Designing a minibinder against ethanolamine kinase

The target is ethanolamine kinase from Obtectomera, and the sequence used here may be just one domain of it. The site spans helices, strands and loops, and mixes aromatic and aliphatic side chains with polar and charged ones.

Target sequence: MVKKEPMVWDKIEQFLRLIPETFSNSTKQTRFASSFGSKTRLWIEFERLKSHLMRTESPLVFAHNDLLLGNVIYNDCNGTVSFIDYEYAAYNYQAYDIANHFNEFVGLSIDDIDYARYPSEEFQKSWIRTYLTEYLTVTDGDGQGDMITHEIDKVYEQVQHLSLASHFLWGIWSIVQYELSDIDFDFCRYAEIRLGRYFELKNSVFRELV

The binder has 71 residues and three helices, and starts as: RRRRRRRFFDDEKAVRAAAIIIVSFHLFPAFPDFDEFIERLEKLADRFDPDYAALVERVKDFLERFRRRRR

In silico complex, binder last:
């Protein structure tokens, strides 16, 4: 049976459950507590995030949820073989998939992350226009182009809101990797970056909560 | 695992390829006839750049496998 529920909430919950009550050594435990406080604090923040965003009018779509643009094109062009990574393909909010993609523009390497590369409103609305031109033609039939400006603004706002969910999901994921992964990558620092951005944007996006 | 993105890889082709992939995933369940879906996807990719044919084939192959498993 295929579930048509937004993947983002279930996935964050799954990752939160995987955060250990006690990390495998005292260095990890101290750094986790210093950076994030506690697992309980993260659960409380998750419930606040979900309560605000689950009311979104963004439709459920079959979503990629993890598109890394550079890996698709350059792997093909340079002879380095890679697949479109579909590990996270599932039903999710339309605007989440788009927001998650835009968040990847800032970079993935801790040394290269630069939020000045987050796409401008003008860029995002141009991208959304291209997307909606095809999406609305198929879902609402030909002749819907005259309404597209309204839809662009609506999707853009939804993307700004669901960008928070992308930061939270990958931040929590990175905390889990900090405990479980043997890869030489500073997952705790990456989690600090993504959750730090979440907290910065939260006040701007949830103006009622500031 | 996440892969590193090359810094010079933010050209217009890369942006358009991402739009094609994302809209393809979102539209796929709306088509009861898979051949009609693929035909529209190919026309969309051709409007952007004929060099996207290989990308379209990989998206097609993935969605076809998912379609066979979806019930």
């Amino acid at each position: 049976m295929v579930k048509k529920e937004p993947m983002v909430w279930d996935k964050i919950e799954q990752f939160l459950r995987l955060i250990p009550e006690t990390f495998s050594n005292s260095t990890k435990q101290t750094r986790f507590a210093s950076s994030f406080g506690s697992k309980t604090r993260l659960w409380i923040e998750f419930e606040r995030l979900k309560s605000h965003l689950m009311r979104t009018e963004s439709p459920l779509v079959f979503a990629h949820n993890d598109l890394l643009l550079g890996n698709v094109i350059y792997n093909d062009c340079n002879g380095t073989v890679s697949f479109i990574d579909y590990e996270y393909a599932a039903y999710n909010y339309q605007a989440y998939d788009i927001a998650n993609h835009f968040n990847e523009f800032v970079g993935l390497s801790i040394d290269d992350i630069d939020y000045a590369r987050y796409p401008s409103e003008e860029f995002q609305k141009s991208w959304i226009r291209t997307y909606l031109t095809e999406y609305l033609t198929v879902t609402d039939g030909d002749g819907q182009g005259d309404m597209i400006t309204h839809e662009i603004d609506k999707v853009y706002e939804q993307v700004q809101h669901l960008s928070l969910a992308s930061h939270f999901l990958w931040g929590i994921w990175s905390i889990v990797q900090y405990e479980l992964s043997d890869i030489d990558f500073d997952f705790c620092r990456y989690a600090e970056i993504r959750l730090g951005r979440y907290f910065e944007l939260k006040n701007s996006v949830f103006r009622e909560l500031v | 695992r996440r892969r590193r993105r090359r810094r010079f890889f933010d050209d217009e082709k890369a942006v358009r390829a991402a739009a094609i992939i994302i809209v393809s995933f979102h539209l796929f369940p709306a088509f009861p006839d898979f051949d009609e879906f693929i035909e529209r996807l190919e026309k969309l990719a051709d409007r952007f750049d004929p060099d996207y044919a290989a990308l379209v084939e990989r998206v097609k192959d993935f969605l076809e496998r998912f379609r066979r498993r979806r019930r």

All structures and verdicts on binding here come from computation, and none has been tested by experiment. Each variant makes one or more substitutions in the running best, which at first is the starting binder.

1. What does D10Y do in the loop before the binder's first helix? It is predicted to strengthen binding. The aspartate has no lasting partner, whereas the tyrosine lies against target F105, R117 and F123 and hydrogen-bonds to the backbone of R117, with a shift in pose. A ring tipped with a hydroxyl seems well suited to a patch offering both aromatic surface and a backbone partner. D10Y is carried forward.

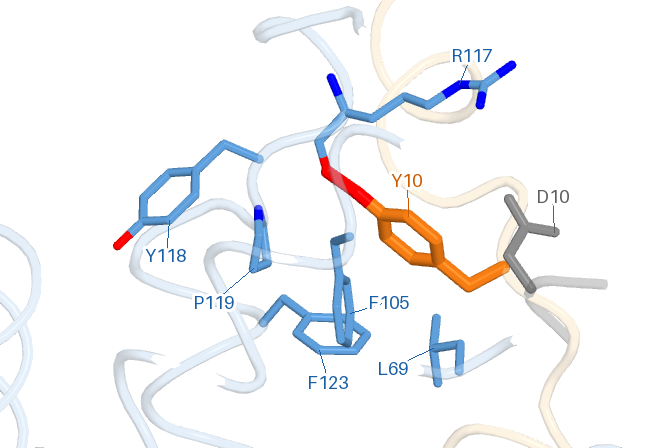
D10Y is shown near target F105, R117 and F123, with the old side chain gray, the new one orange and target residues blue. The close-ups each come from a single predicted structure, whose polar contacts are dashed; a bond that most other predictions lack is treated as absent in the text.

2. How does F25V fare in the first helix? The predicted effect is negative. Phenylalanine touches target F62 and H64, but valine reaches only F62. The binder moves, and its Y10 loses the backbone hydrogen bond. Valine is probably too short to replace the ring, and the running best keeps F25.

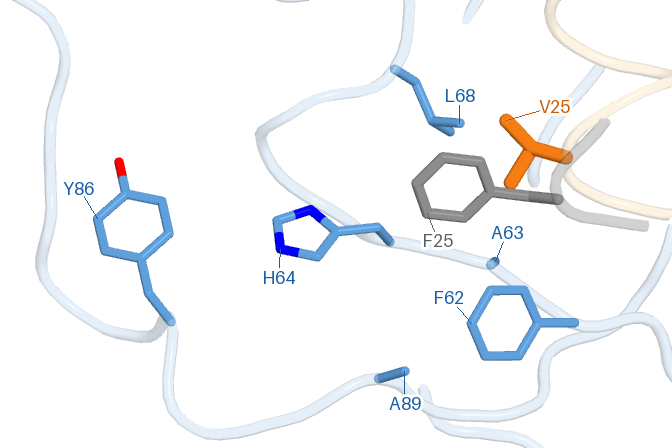
F25V is shown with target F62, H64 and Y86.

3. What follows from H26F, one position along? The result is a large predicted loss. The histidine nestles among target V61, A63, Q94 and Y135, hydrogen-bonds to D97 and Y131, and pairs its backbone with that of target F62. With phenylalanine, the binder cannot be placed reliably. The likely reason is that the new ring lacks the nitrogens that satisfy those polar side chains. H26 stays.

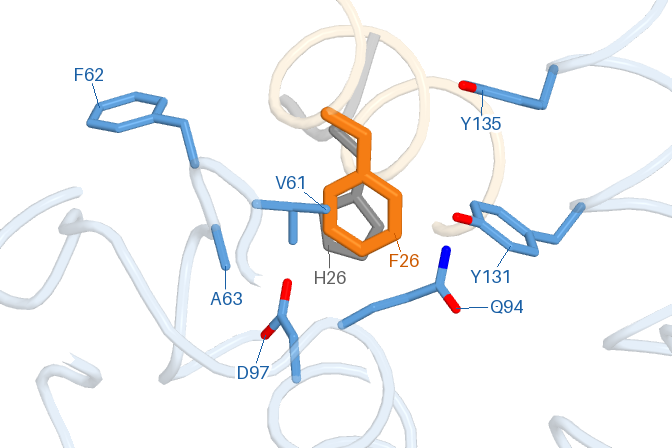
H26F is shown with target Q94, D97 and Y131.

4. What happens with I22M, also in the first helix? This variant is predicted to bind worse and is dropped. Isoleucine fits against target L67, H101, W127 and Y131. Methionine keeps the first three but trades Y131 for D97 and I98 as the pose changes. Reaching more residues need not help: the compact, branched side chain may simply fit this pocket better.

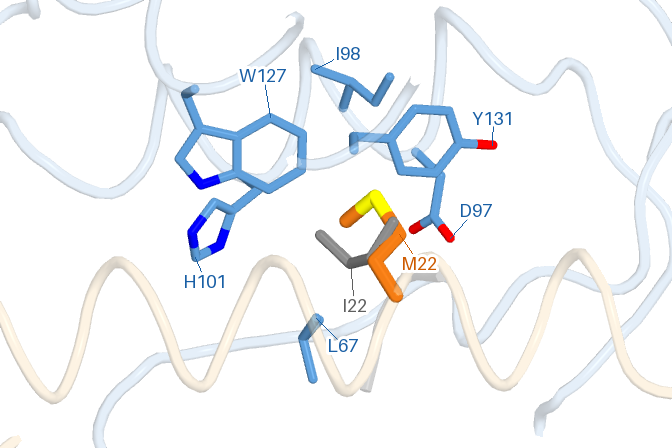
I22M is shown among target L67, D97, I98, H101, W127 and Y131.

5. What comes of pairing F25M with L55D in the third helix? The pair is predicted to weaken binding, and neither is kept. Methionine still meets target F62 and H64, while aspartate gives up the leucine's faint touch on target I84. The binder shifts, and its Y10 loses both its hydrogen bond and target F123. A flexible chain may be a poor substitute for a flat ring, although the new charge could also be responsible.

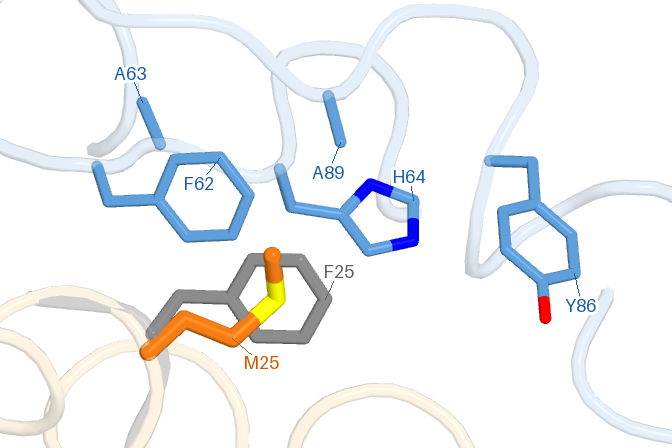
F25M is shown beside target F62 and H64.

6. How do A18S, P29M, L44R and L63V act together across the three helices? They bring a predicted loss, so the running best stands. Serine hydrogen-bonds to target H101 and W127 but loses the alanine's contact with L67, and arginine turns packing against target E134 into a salt bridge. Meanwhile, methionine loses the proline's contact with target Y91, and valine loses the leucine's with target F62. The new polar bonds may not repay the lost packing, but no single substitution can be blamed.

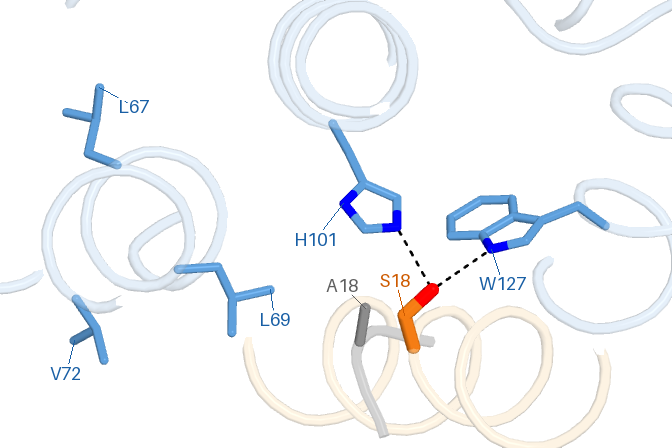
A18S is shown with target L67, H101 and W127.

7. What about L27M in the first helix, together with L55Q? The predicted effect is negative, and both are set aside. Binder L27 rests on target E134, Y135 and V138, whereas methionine misses Y135. Glutamine at 55 finds no regular partner, and in the altered pose binder Y10 and V15 part from target F123. Leucine's branched shape may suit the target helix better, though the two substitutions are not separated here.

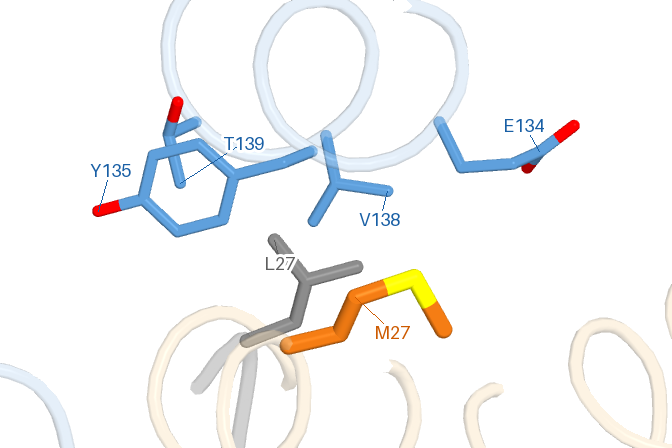
L27M is shown beside target E134, Y135 and V138.

8. Where do K13H, H26Y, L44R and L63V lead? This variant is predicted to bind far worse and is discarded. No dependable pose emerges, so there are no new contacts to read. The substitutions remove a lysine that forms a salt bridge with target D76, two leucines that touch target E134 and F62, and the histidine bonded to target D97 and Y131. Given H26F, the bulky tyrosine is the leading suspect.

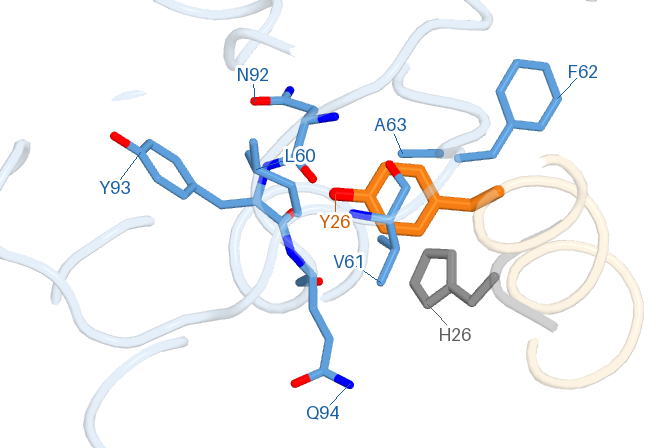
H26Y is laid onto the earlier design's pose, near target V61, F62, A63 and Q94.

9. What is the effect of H26N with L55V? It is a large predicted loss, again without a trustworthy pose, and neither substitution is retained. Binder L55 only grazes target I84, which points suspicion at position 26. Asparagine can form hydrogen bonds but is shorter than histidine and has no ring, so this pocket may need shape and polarity together.

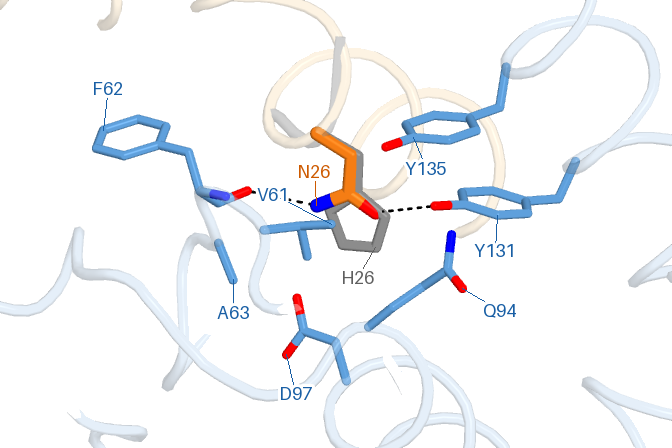
H26N is shown with target Q94, D97 and Y131.

10. How does the binder respond to A19I in the first helix and F48S in the loop after the second? It is predicted to bind better. Alanine touches only target W127, while isoleucine spans W127, T130 and Y131. Serine gives up the phenylalanine's contact with target T130. Fuller nonpolar packing from the first helix plausibly explains the gain, although neither substitution is tested alone. Both join D10Y in the running best.

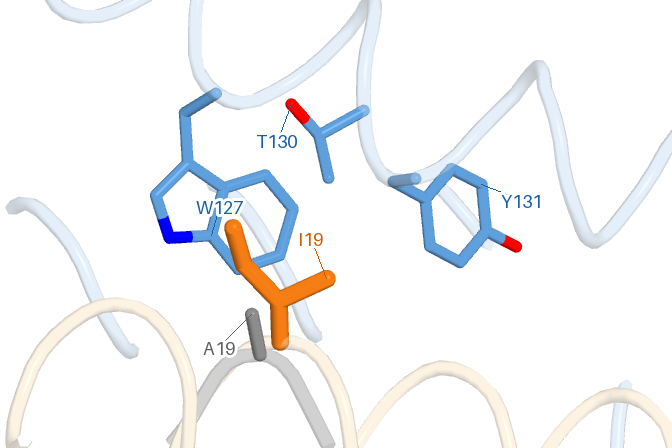
A19I is shown against target W127, T130 and Y131.

11. What do F9L in the opening loop and I22F, L27F and P29M in the first helix do? They are predicted to weaken binding greatly, and none is kept. Leucine at 9 gains target F105, and phenylalanine at 27 retains target Y135 and V138. Phenylalanine at 22 loses target L67 and reaches D97 and I98, while methionine at 29 loses target F62. Two added rings may crowd the helix into its shifted pose, but the contacts alone do not explain so large a loss.

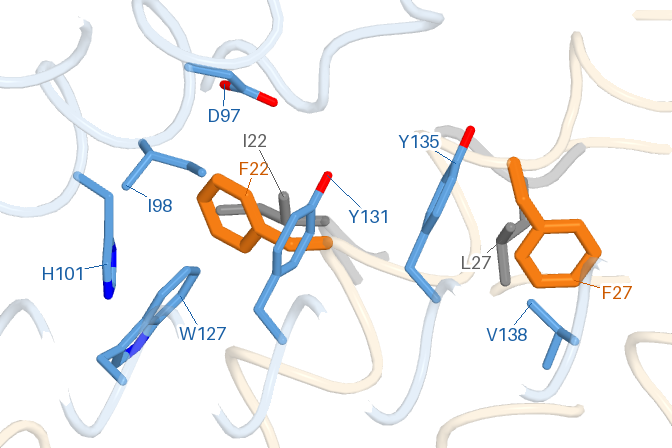
I22F and L27F are shown with target D97, I98, H101, W127, Y135 and V138.

12. How do K13L and A14G play out early in the first helix? The predicted effect is negative, leaving the running best unchanged. The lysine only brushes target Y74, and leucine has no persistent contact. Alanine sits against target L69, which glycine hardly reaches, and the pose shifts. Glycine removes a methyl group and tends to loosen helices, which makes it a plausible cause.

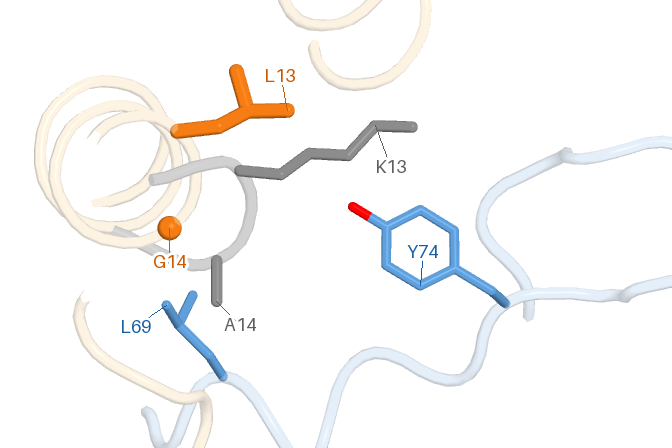
A14G and K13L are shown with target L69 and Y74.

13. What results from P29S at the end of the first helix, plus D51S, A54G and F66Y in the third? The set gives a predicted gain, and all four are carried forward. Proline leans on target F62 and Y91, whereas serine meets V61 and hydrogen-bonds to the backbone of target F62, as binder H26 loses its own backbone bond there. Binder S51 and G54 make no sustained contact, and Y66 touches target F62 just as phenylalanine does. The serine's hydrogen bond is an appealing explanation, but the credit belongs to the group.

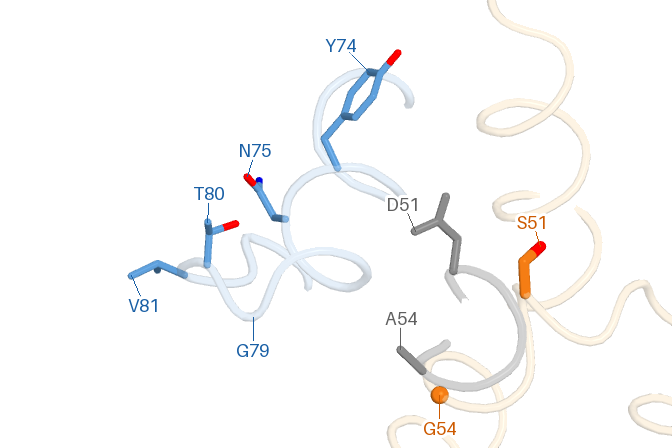
D51S and A54G are shown near target Y74 and N75.

14. What does S29N do on its own? It is predicted to weaken binding, so S29 stays. Asparagine contacts and hydrogen-bonds to target Y91, replacing the serine's links to target V61 and the F62 backbone. This suggests that the partner matters, and that a short hydroxyl side chain is better placed to reach the backbone.

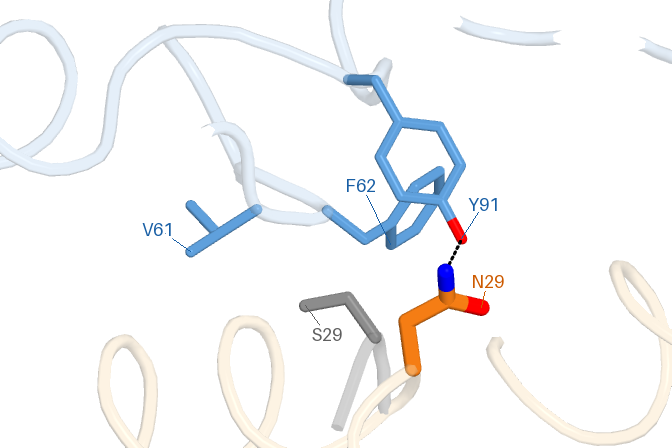
S29N is shown with target V61, F62 and Y91.

15. What happens when K13L, R40K, E42N and R58E alter charged positions on all three helices? Predicted binding is about the same, and the running best is retained. Leucine picks up target Y74, and glutamate hydrogen-bonds to target Y86, which R58 only skims. Lysine at 40 keeps the salt bridge to target D140 but loses a hydrogen bond to the V138 backbone, while position 42 has no steady partner either way. These changes may be minor or may cancel.

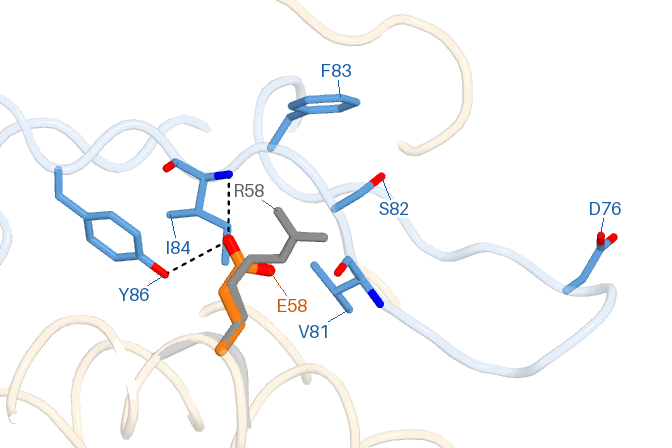
R58E is shown near target S82 and Y86.

16. How does A18L fare in the first helix? The outcome is a predicted loss, and alanine stays. The alanine lightly touches target L67, L69, V72 and H101, and leucine presses against all four. However, binder A14 and V15 lose target L69, and binder I21 loses target V72. Despite some new contacts elsewhere, the larger side chain seems to gain its packing at its neighbours' expense.

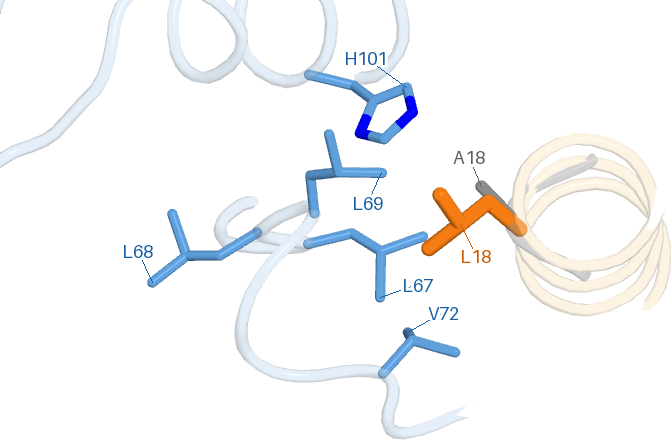
A18L is shown among target L67, L69, V72 and H101.

The overall best is variant 13, which carries D10Y, A19I, P29S, F48S, D51S, A54G and F66Y. It is predicted to bind far better than the start, and its interface is modelled with confidence.

Final sequence: RRRRRRRFFYDEKAVRAAIIIIVSFHLFSAFPDFDEFIERLEKLADRSDPSYAGLVERVKDFLERYRRRRR

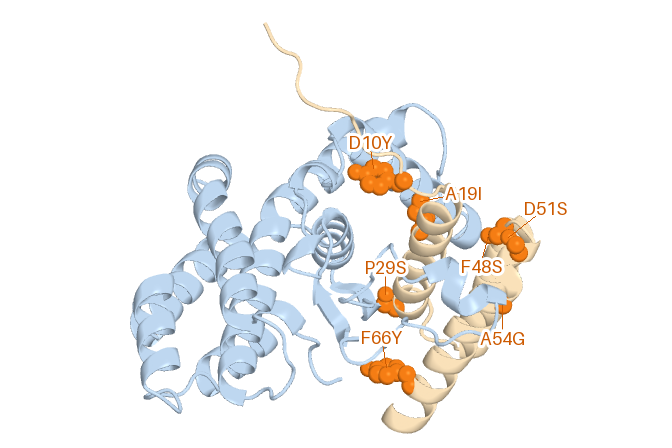
The final complex is shown with the target pale blue, the binder pale orange and side chains that differ from the start as orange spheres.

The predictions favor a binder whose first helix carries most of the interface, anchored by histidine at 26 bonding to target D97 and Y131. Around it, they prefer isoleucine at 22, phenylalanine at 25, a small alanine at 18 and serine at 29, with tyrosine at loop position 10 reaching target F105, R117 and F123. Less directly, since the evidence comes from combined substitutions, they favor isoleucine at 19, leucine at 27 and alanine at 14. The other helices add support in the model: binder R40, K43 and R47 form salt bridges with target D140 or E134, and binder F62, L63 and Y66 gather around the target's own F62.

The predictions argue against replacing H26, removing the ring at 25, or enlarging the side chains at 18, 22 and 29. Extra contacts appear to help little when they cost the packing already in place along the first helix.